Editing a minibinder against the DUF3572 domain-containing protein from Devosia sp.

Target sequence: MQEKPFSSPDNAHQLHQGKILSEAGLGFLLNDPEELLRFMDISGYNPDSLRQALTSPELELAILSYFANNEPALLAMCANSGIKPSRFMSFVQNQGAGI

Starting binder sequence: MSEKEEEAKQLRKRIKNLKKSAKEIRKIMKKFKFDGESKQVIYFGYFTYDLQVIFVARLEERLKELE

Co-folded model of the target and the binder:
């Protein structure tokens, strides 16, 4: 019997939304040297590890966590990217509940 | 208007803004180099520029997949 792994359109949609939000976050960090340095200090990334991690799921999670825990940075990033802060926080809360 | 069309619109805006920032960072770093700014500051500026270039390339690939 052929069985596909458990996956659903909702899981694919959630993974895709996480990618969109983390791309907005990374774009903001790369345009703001002071914020980028703060992110690197808090997350422990250095220039070499950040360059190597650019496409990794681990970096995506680190970016989402950074903004979820730094409200002034979140508000600035959301204003820059046209994202509602409540959409960002709802996504992060849902990820904590159930991937 | 579809979610794919809205996503592509936001992606074009992000690419445009990153390209603009990359040009400005390169311009600023050239000026800092001419003015004798520290090597550490210049290194970090070009590091940021390199990441912006890589990220733009990734976003452009994603945009082509949406179109």
């Amino acid at each position: 019997m052929q069985e596909k792994p458990f996956s659903s359109p909702d899981n694919a949609h959630q993974l895709h939304q996480g990618k969109i939000l983390s791309e907005a976050g990374l774009g903001f960090l790369l345009n703001d040297p002071e914020e980028l340095l703060r992110f690197m200090d808090i997350s422990g990334y250095n220039p070499d590890s950040l360059r190597q991690a650019l496409t990794s799921p681990e970096l995506e999670l680190a970016i989402l966590s950074y903004f979820a825990n730094n409200e002034p940075a979140l508000l600035a990033m959301c204003a820059n990217s046209g994202i509602k802060p409540s959409r960002f926080m709802s996504f992060v809360q849902n990820q904590g509940a159930g991937i | 208007m579809s979610e794919k069309e809205e996503e592509a619109k936001q992606l074009r805006k992000r690419i445009k803004n990153l390209k603009k920032s990359a040009k400005e960072i390169r311009k600023i770093m050239k000026k800092f180099k001419f003015d004798g700014e520290s090597k550490q500051v210049i290194y970090f500026g070009y590091f940021t520029y390199d990441l912006q270039v890589i990220f733009v390339a990734r976003l452009e690939e994603r945009l082509k997949e949406l179109e």

All structures were computed, and each effect on binding was judged from a model's assessment of the interface rather than measured.

Round 1. N17S shortened an asparagine on the binder's first helix that only grazed target N31. The edit brought a predicted gain, and this variant became the working design. S17 formed a hydrogen bond to N31, while binder Q52 lost its own bond to that residue. The shorter side chain probably placed its polar group at a better distance.

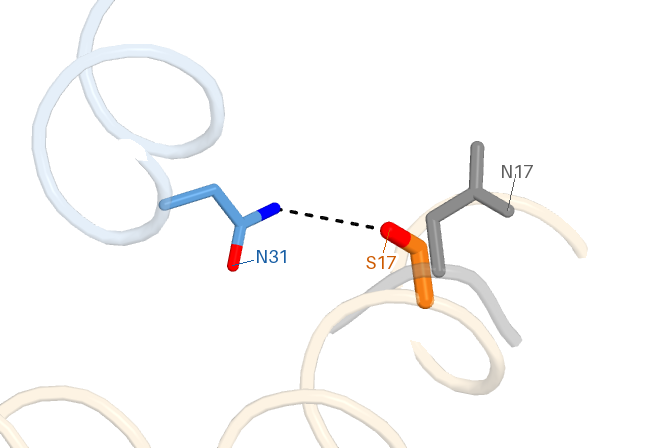
N17S beside target N31, with the old side chain in gray, the new one in orange and the target residue in blue. These views use one predicted model apiece and draw its polar contacts as dashes; some don't hold up in repeat predictions, and the text doesn't count them.

Round 2. F47I, L51F and R62E all fell on the second helix. F47 had rested on target M40 and P47, L51 on target L30, L50, R51 and L54, and R62 had formed a salt bridge with target E23. A large predicted loss followed. The binder could not be placed reliably, so no contacts could show which edit was responsible.

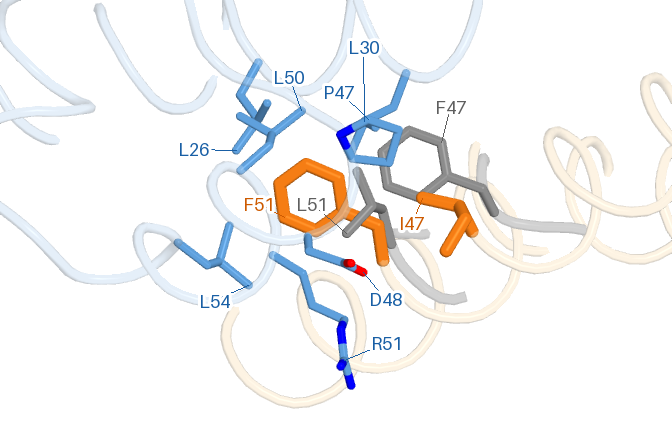
L51F and F47I among target L30, P47, L50, R51 and L54.

Round 3. F44W, Q52Y and R62K also changed the second helix. F44 had covered target P33, L36 and L37, Q52 had hydrogen-bonded to the backbone of target L30, and R62 had paired with target E23. The predicted loss was large, and no convincing complex emerged. Lysine kept the positive charge, so crowding by the two bulkier aromatics was a plausible but unproven cause.

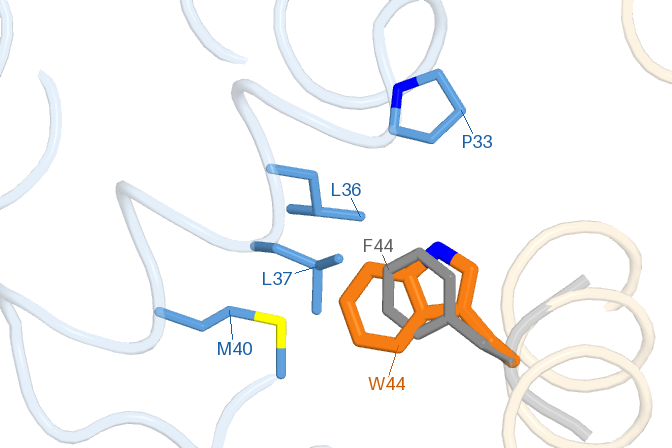
F44W laid onto the working design's pose, near target P33, L36, L37 and M40.

Round 4. R62H alone replaced the arginine that bridged to target E23 while lying against the like-charged target K19. This gave a predicted loss. H62 still hydrogen-bonded to E23, but a mostly neutral histidine was probably a poor substitute for the charge pairing.

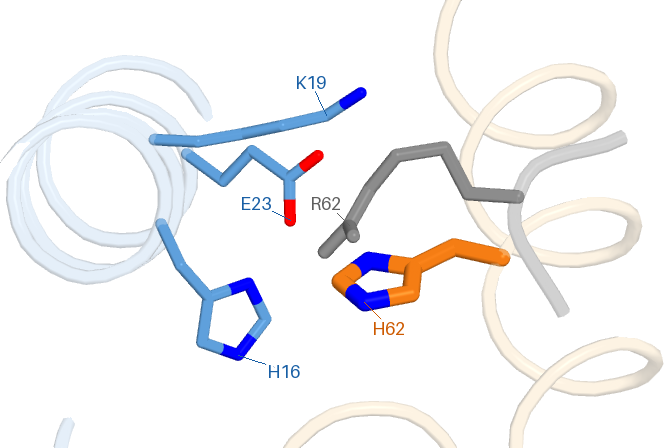
R62H with target H16, K19 and E23.

Round 5. I54E and R62D put two acids on the second helix, where I54 had leaned on target R51 and L54 and R62 had paired with target E23. Together they produced a predicted loss. E54 touched only L54, and D62 bridged to target K19 but sat close to E23. Acid-to-acid repulsion, poorer nonpolar packing or both may have outweighed the new bridge.

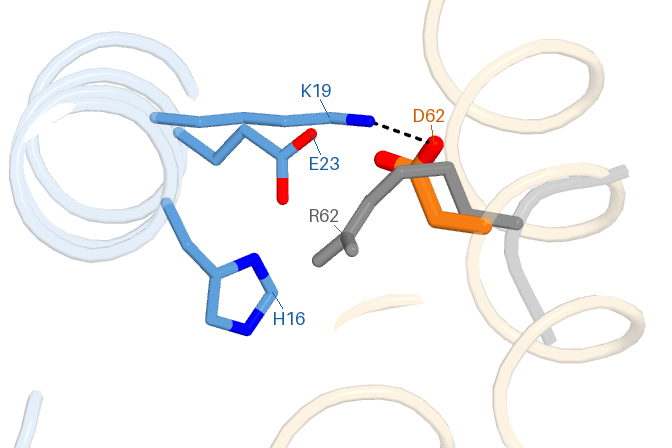
R62D near target H16, K19 and E23.

Round 6. Q52S trimmed the glutamine that bonded to the backbone of target L30. The outcome was a predicted loss. S52 hardly reached L30, which suggested that the hydrogen bond needed glutamine's length.

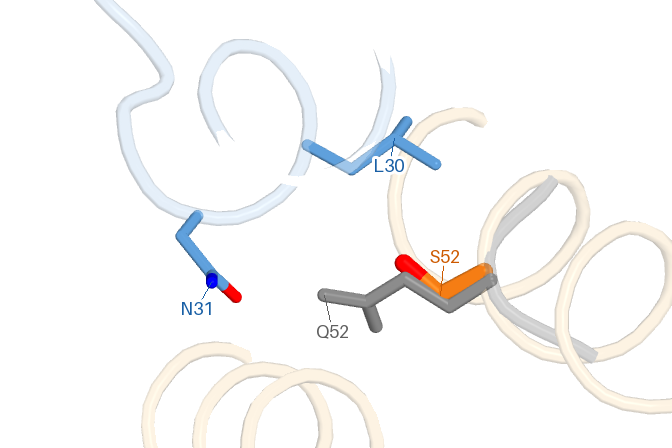
Q52S beside target L30 and N31.

Round 7. E7K reversed the charge of a first-helix glutamate that hydrogen-bonded to target H16 and lay against target I20. With it came F44Y, at the ring over target P33, L36 and L37, and I54V, beside target R51 and L54. The combination suffered a large predicted loss. Its binding mode was too uncertain to reveal why.

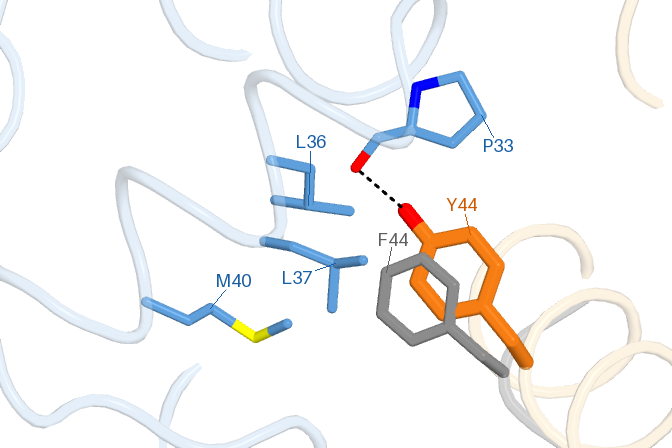
F44Y with target P33, L36, L37 and M40.

Round 8. R14L and K27A removed two positive charges from the first helix. R14 had lain against target E23 and A24, whereas K27 had no consistent partner. The pair earned a predicted gain and entered the working design. L14 settled on target E23 and G27, binder Q52 regained its bond to target N31, and binder R62 added packing against E23. A27 stayed clear of the target, so leucine's compact fit against the target helix seemed the likelier cause, although neither edit was tried alone.

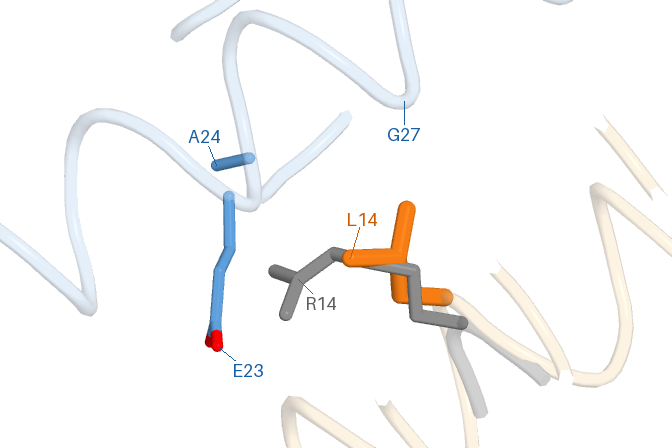
R14L facing target E23, A24 and G27.

Round 9. L51K, F55Y and L59M altered the second helix's nonpolar face. L51 had contacted target L30, L50 and R51, F55 target E23, L26 and L30, and L59 target E23. There was a large predicted loss, with no dependable placement of the binder. Burying a charge or a hydroxyl among the target's leucines may have been costly.

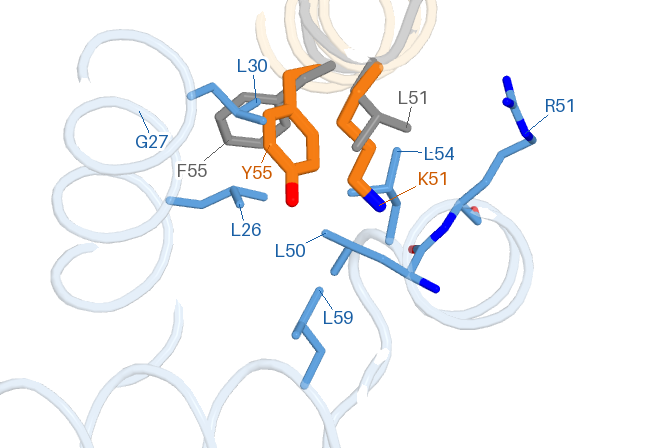
F55Y and L51K laid onto the working design's pose, near target L26, L30, L50, R51 and L54.

Round 10. E7R and L51R placed arginines at the glutamate touching target H16 and I20 and at the leucine touching target L30, L50 and R51. They led to a large predicted loss and left the complex poorly defined. A positive charge among target leucines and beside target R51 looked unfavorable, but the charge reversal at binder position 7 could also have contributed.

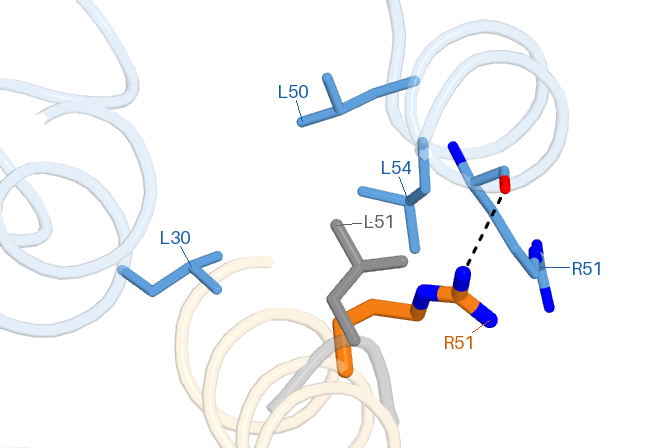
L51R among target L30, L50, R51 and L54.

Round 11. S17N, F44Y and Q52S came together. S17 and Q52 had both bonded to target N31, Q52 also to the target L30 backbone, and F44 had covered target P33, L36 and L37. The predicted loss was large. N17 and S52 made none of those hydrogen bonds, and Y44 no longer reached L36. The missing bonds probably mattered, though the tyrosine's share could not be separated.

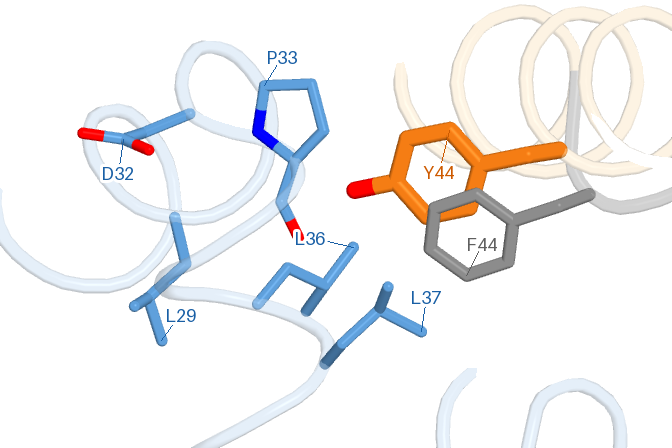
F44Y near target L29, D32, P33, L36 and L37.

Round 12. E7Q, F47G and L59Y changed the glutamate on target H16 and I20, the ring on target M40, P47 and L50, and the leucine on target E23. A large predicted loss resulted. The binder shifted, Q7 lost steady contact, and G47 and Y59 only brushed the target. Removing the F47 ring may have taken away an anchor, but the other edits could equally have promoted the shift.

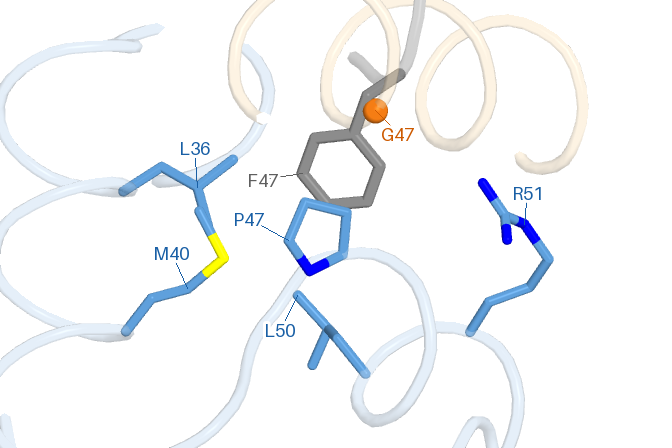
F47G with target L36, M40, P47, L50 and R51.

Round 13. E7H alone replaced the glutamate that bonded to target H16 and rested against H16 and I20. It registered as a predicted loss. H7 kept the I20 contact but bonded to target E23 instead, and binder E3 found target H13. These new bonds apparently did not make up for leaving H16.

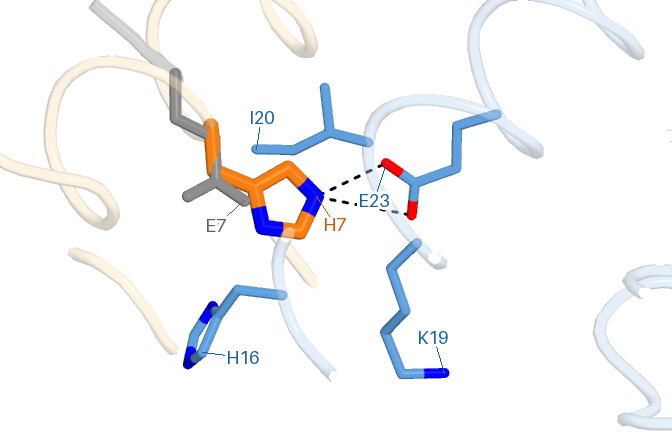
E7H beside target H16, K19, I20 and E23.

Round 14. L51V shortened the leucine lying against target L30, L50 and R51. Predicted binding was essentially unchanged, and the working design kept leucine. V51 touched target L30 and L54, suggesting that this patch could accommodate a smaller nonpolar side chain.

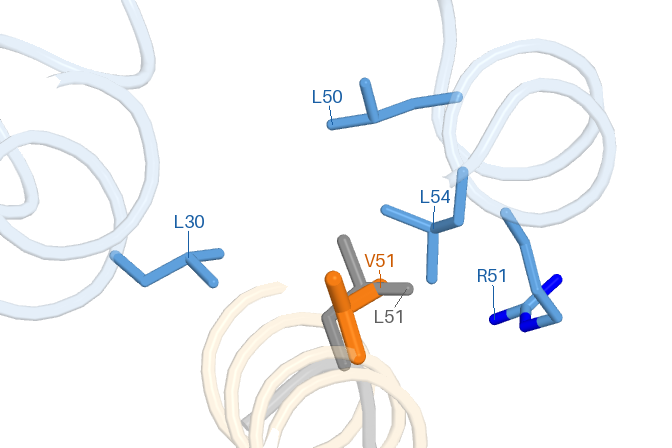
L51V among target L30, L50, R51 and L54.

Round 15. L18S put a small polar residue in place of a first-helix leucine resting on target L30. This single edit caused a large predicted loss. S18 made no lasting contact, and binder S17 and Q52 both lost their bonds to target N31. The leucine therefore seemed to support the neighboring hydrogen bonds as well as covering L30.

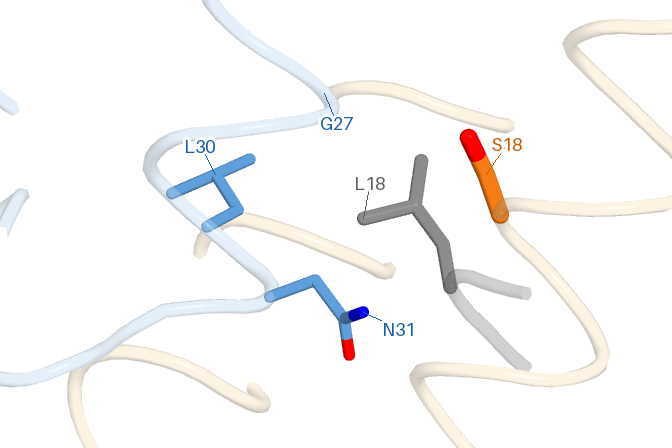
L18S near target G27, L30 and N31.

Round 16. S17N restored the starting asparagine where serine had bonded to target N31. The reversal carried a large predicted loss. N17 made only glancing contact with N31, reinforcing the idea that serine's geometry suited this hydrogen bond.

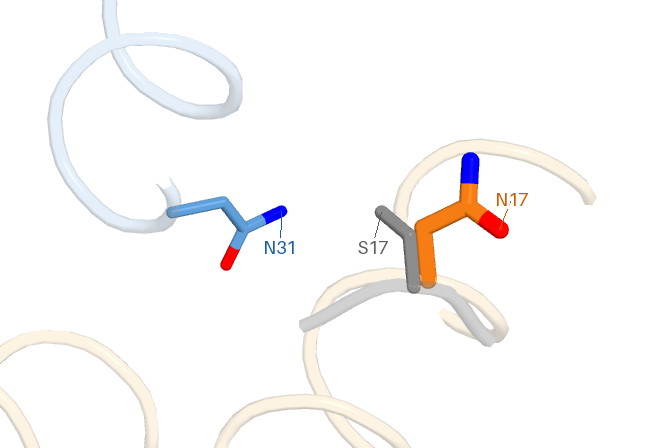
S17N beside target N31.

Round 17. E6Q and S21G on the first helix accompanied T48V on the second. E6 had no regular target contact, S21 had hydrogen-bonded to target N31, and T48 had skimmed target L30 and L36. The set yielded a predicted gain and was kept. G21 gave up its bond, but the backbone of binder S17 gained one to N31, and binder F44 reached target M40. Contacts at Q6 and V48 were unchanged, and binder R62 lost some packing on target E23. Glycine may have allowed a closer approach, though no edit was isolated.

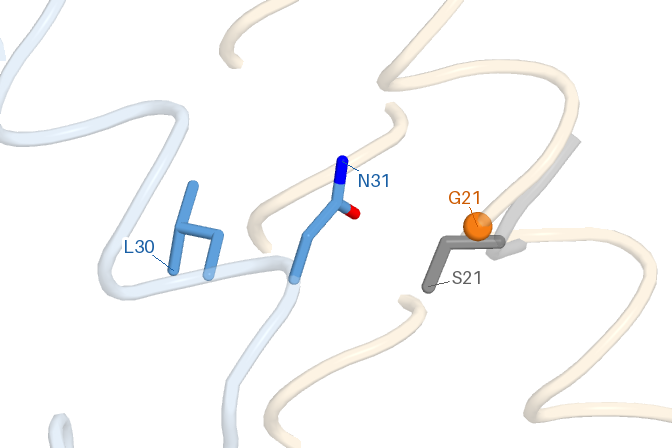
S21G with target L30 and N31.

The best design came from round 17 and carried E6Q, R14L, N17S, S21G, K27A and T48V. It showed a large predicted gain over the start and a confidently modelled interface.

Final binder sequence: MSEKEQEAKQLRKLIKSLKKGAKEIRAIMKKFKFDGESKQVIYFGYFVYDLQVIFVARLEERLKELE

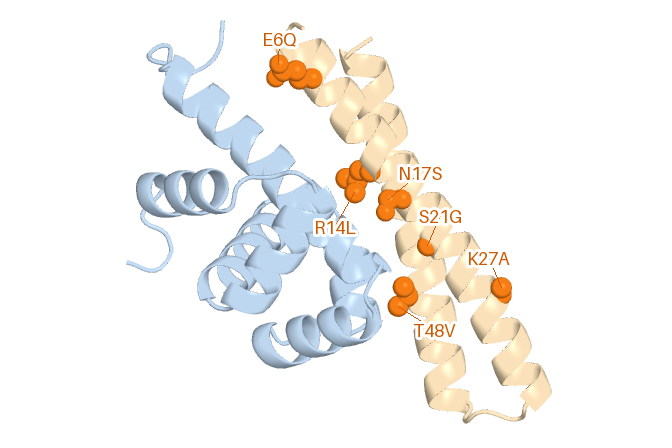
The whole final complex, with the target in pale blue, the binder in pale orange and the side chains that differ from the start as orange spheres.

The predictions favored a nonpolar binder face over the target's leucine-rich helices. Binder L18, L51 and F55 surrounded target L30, binder F44 and F47 met at target M40, and binder I54 covered target L54. L18 had the clearest individual support, and position 51 accepted leucine or valine. The phenylalanines and I54 were changed only in combinations, and the case for L14 and G21 likewise rested on grouped edits.

Around that core, the predictions favored polar side chains of the right reach and charge: binder S17 for target N31, Q52 for target N31 and the L30 backbone, E7 for target H16, and R62 for target E23. The binder substitutions to avoid were asparagine at 17, serine at 18 or 52, and histidine at 7 or 62. Less certainly, the predictions also disfavored a positive charge at 7 or 51, an acid at 54 or 62, a larger ring at 44 and removal of the ring at 47.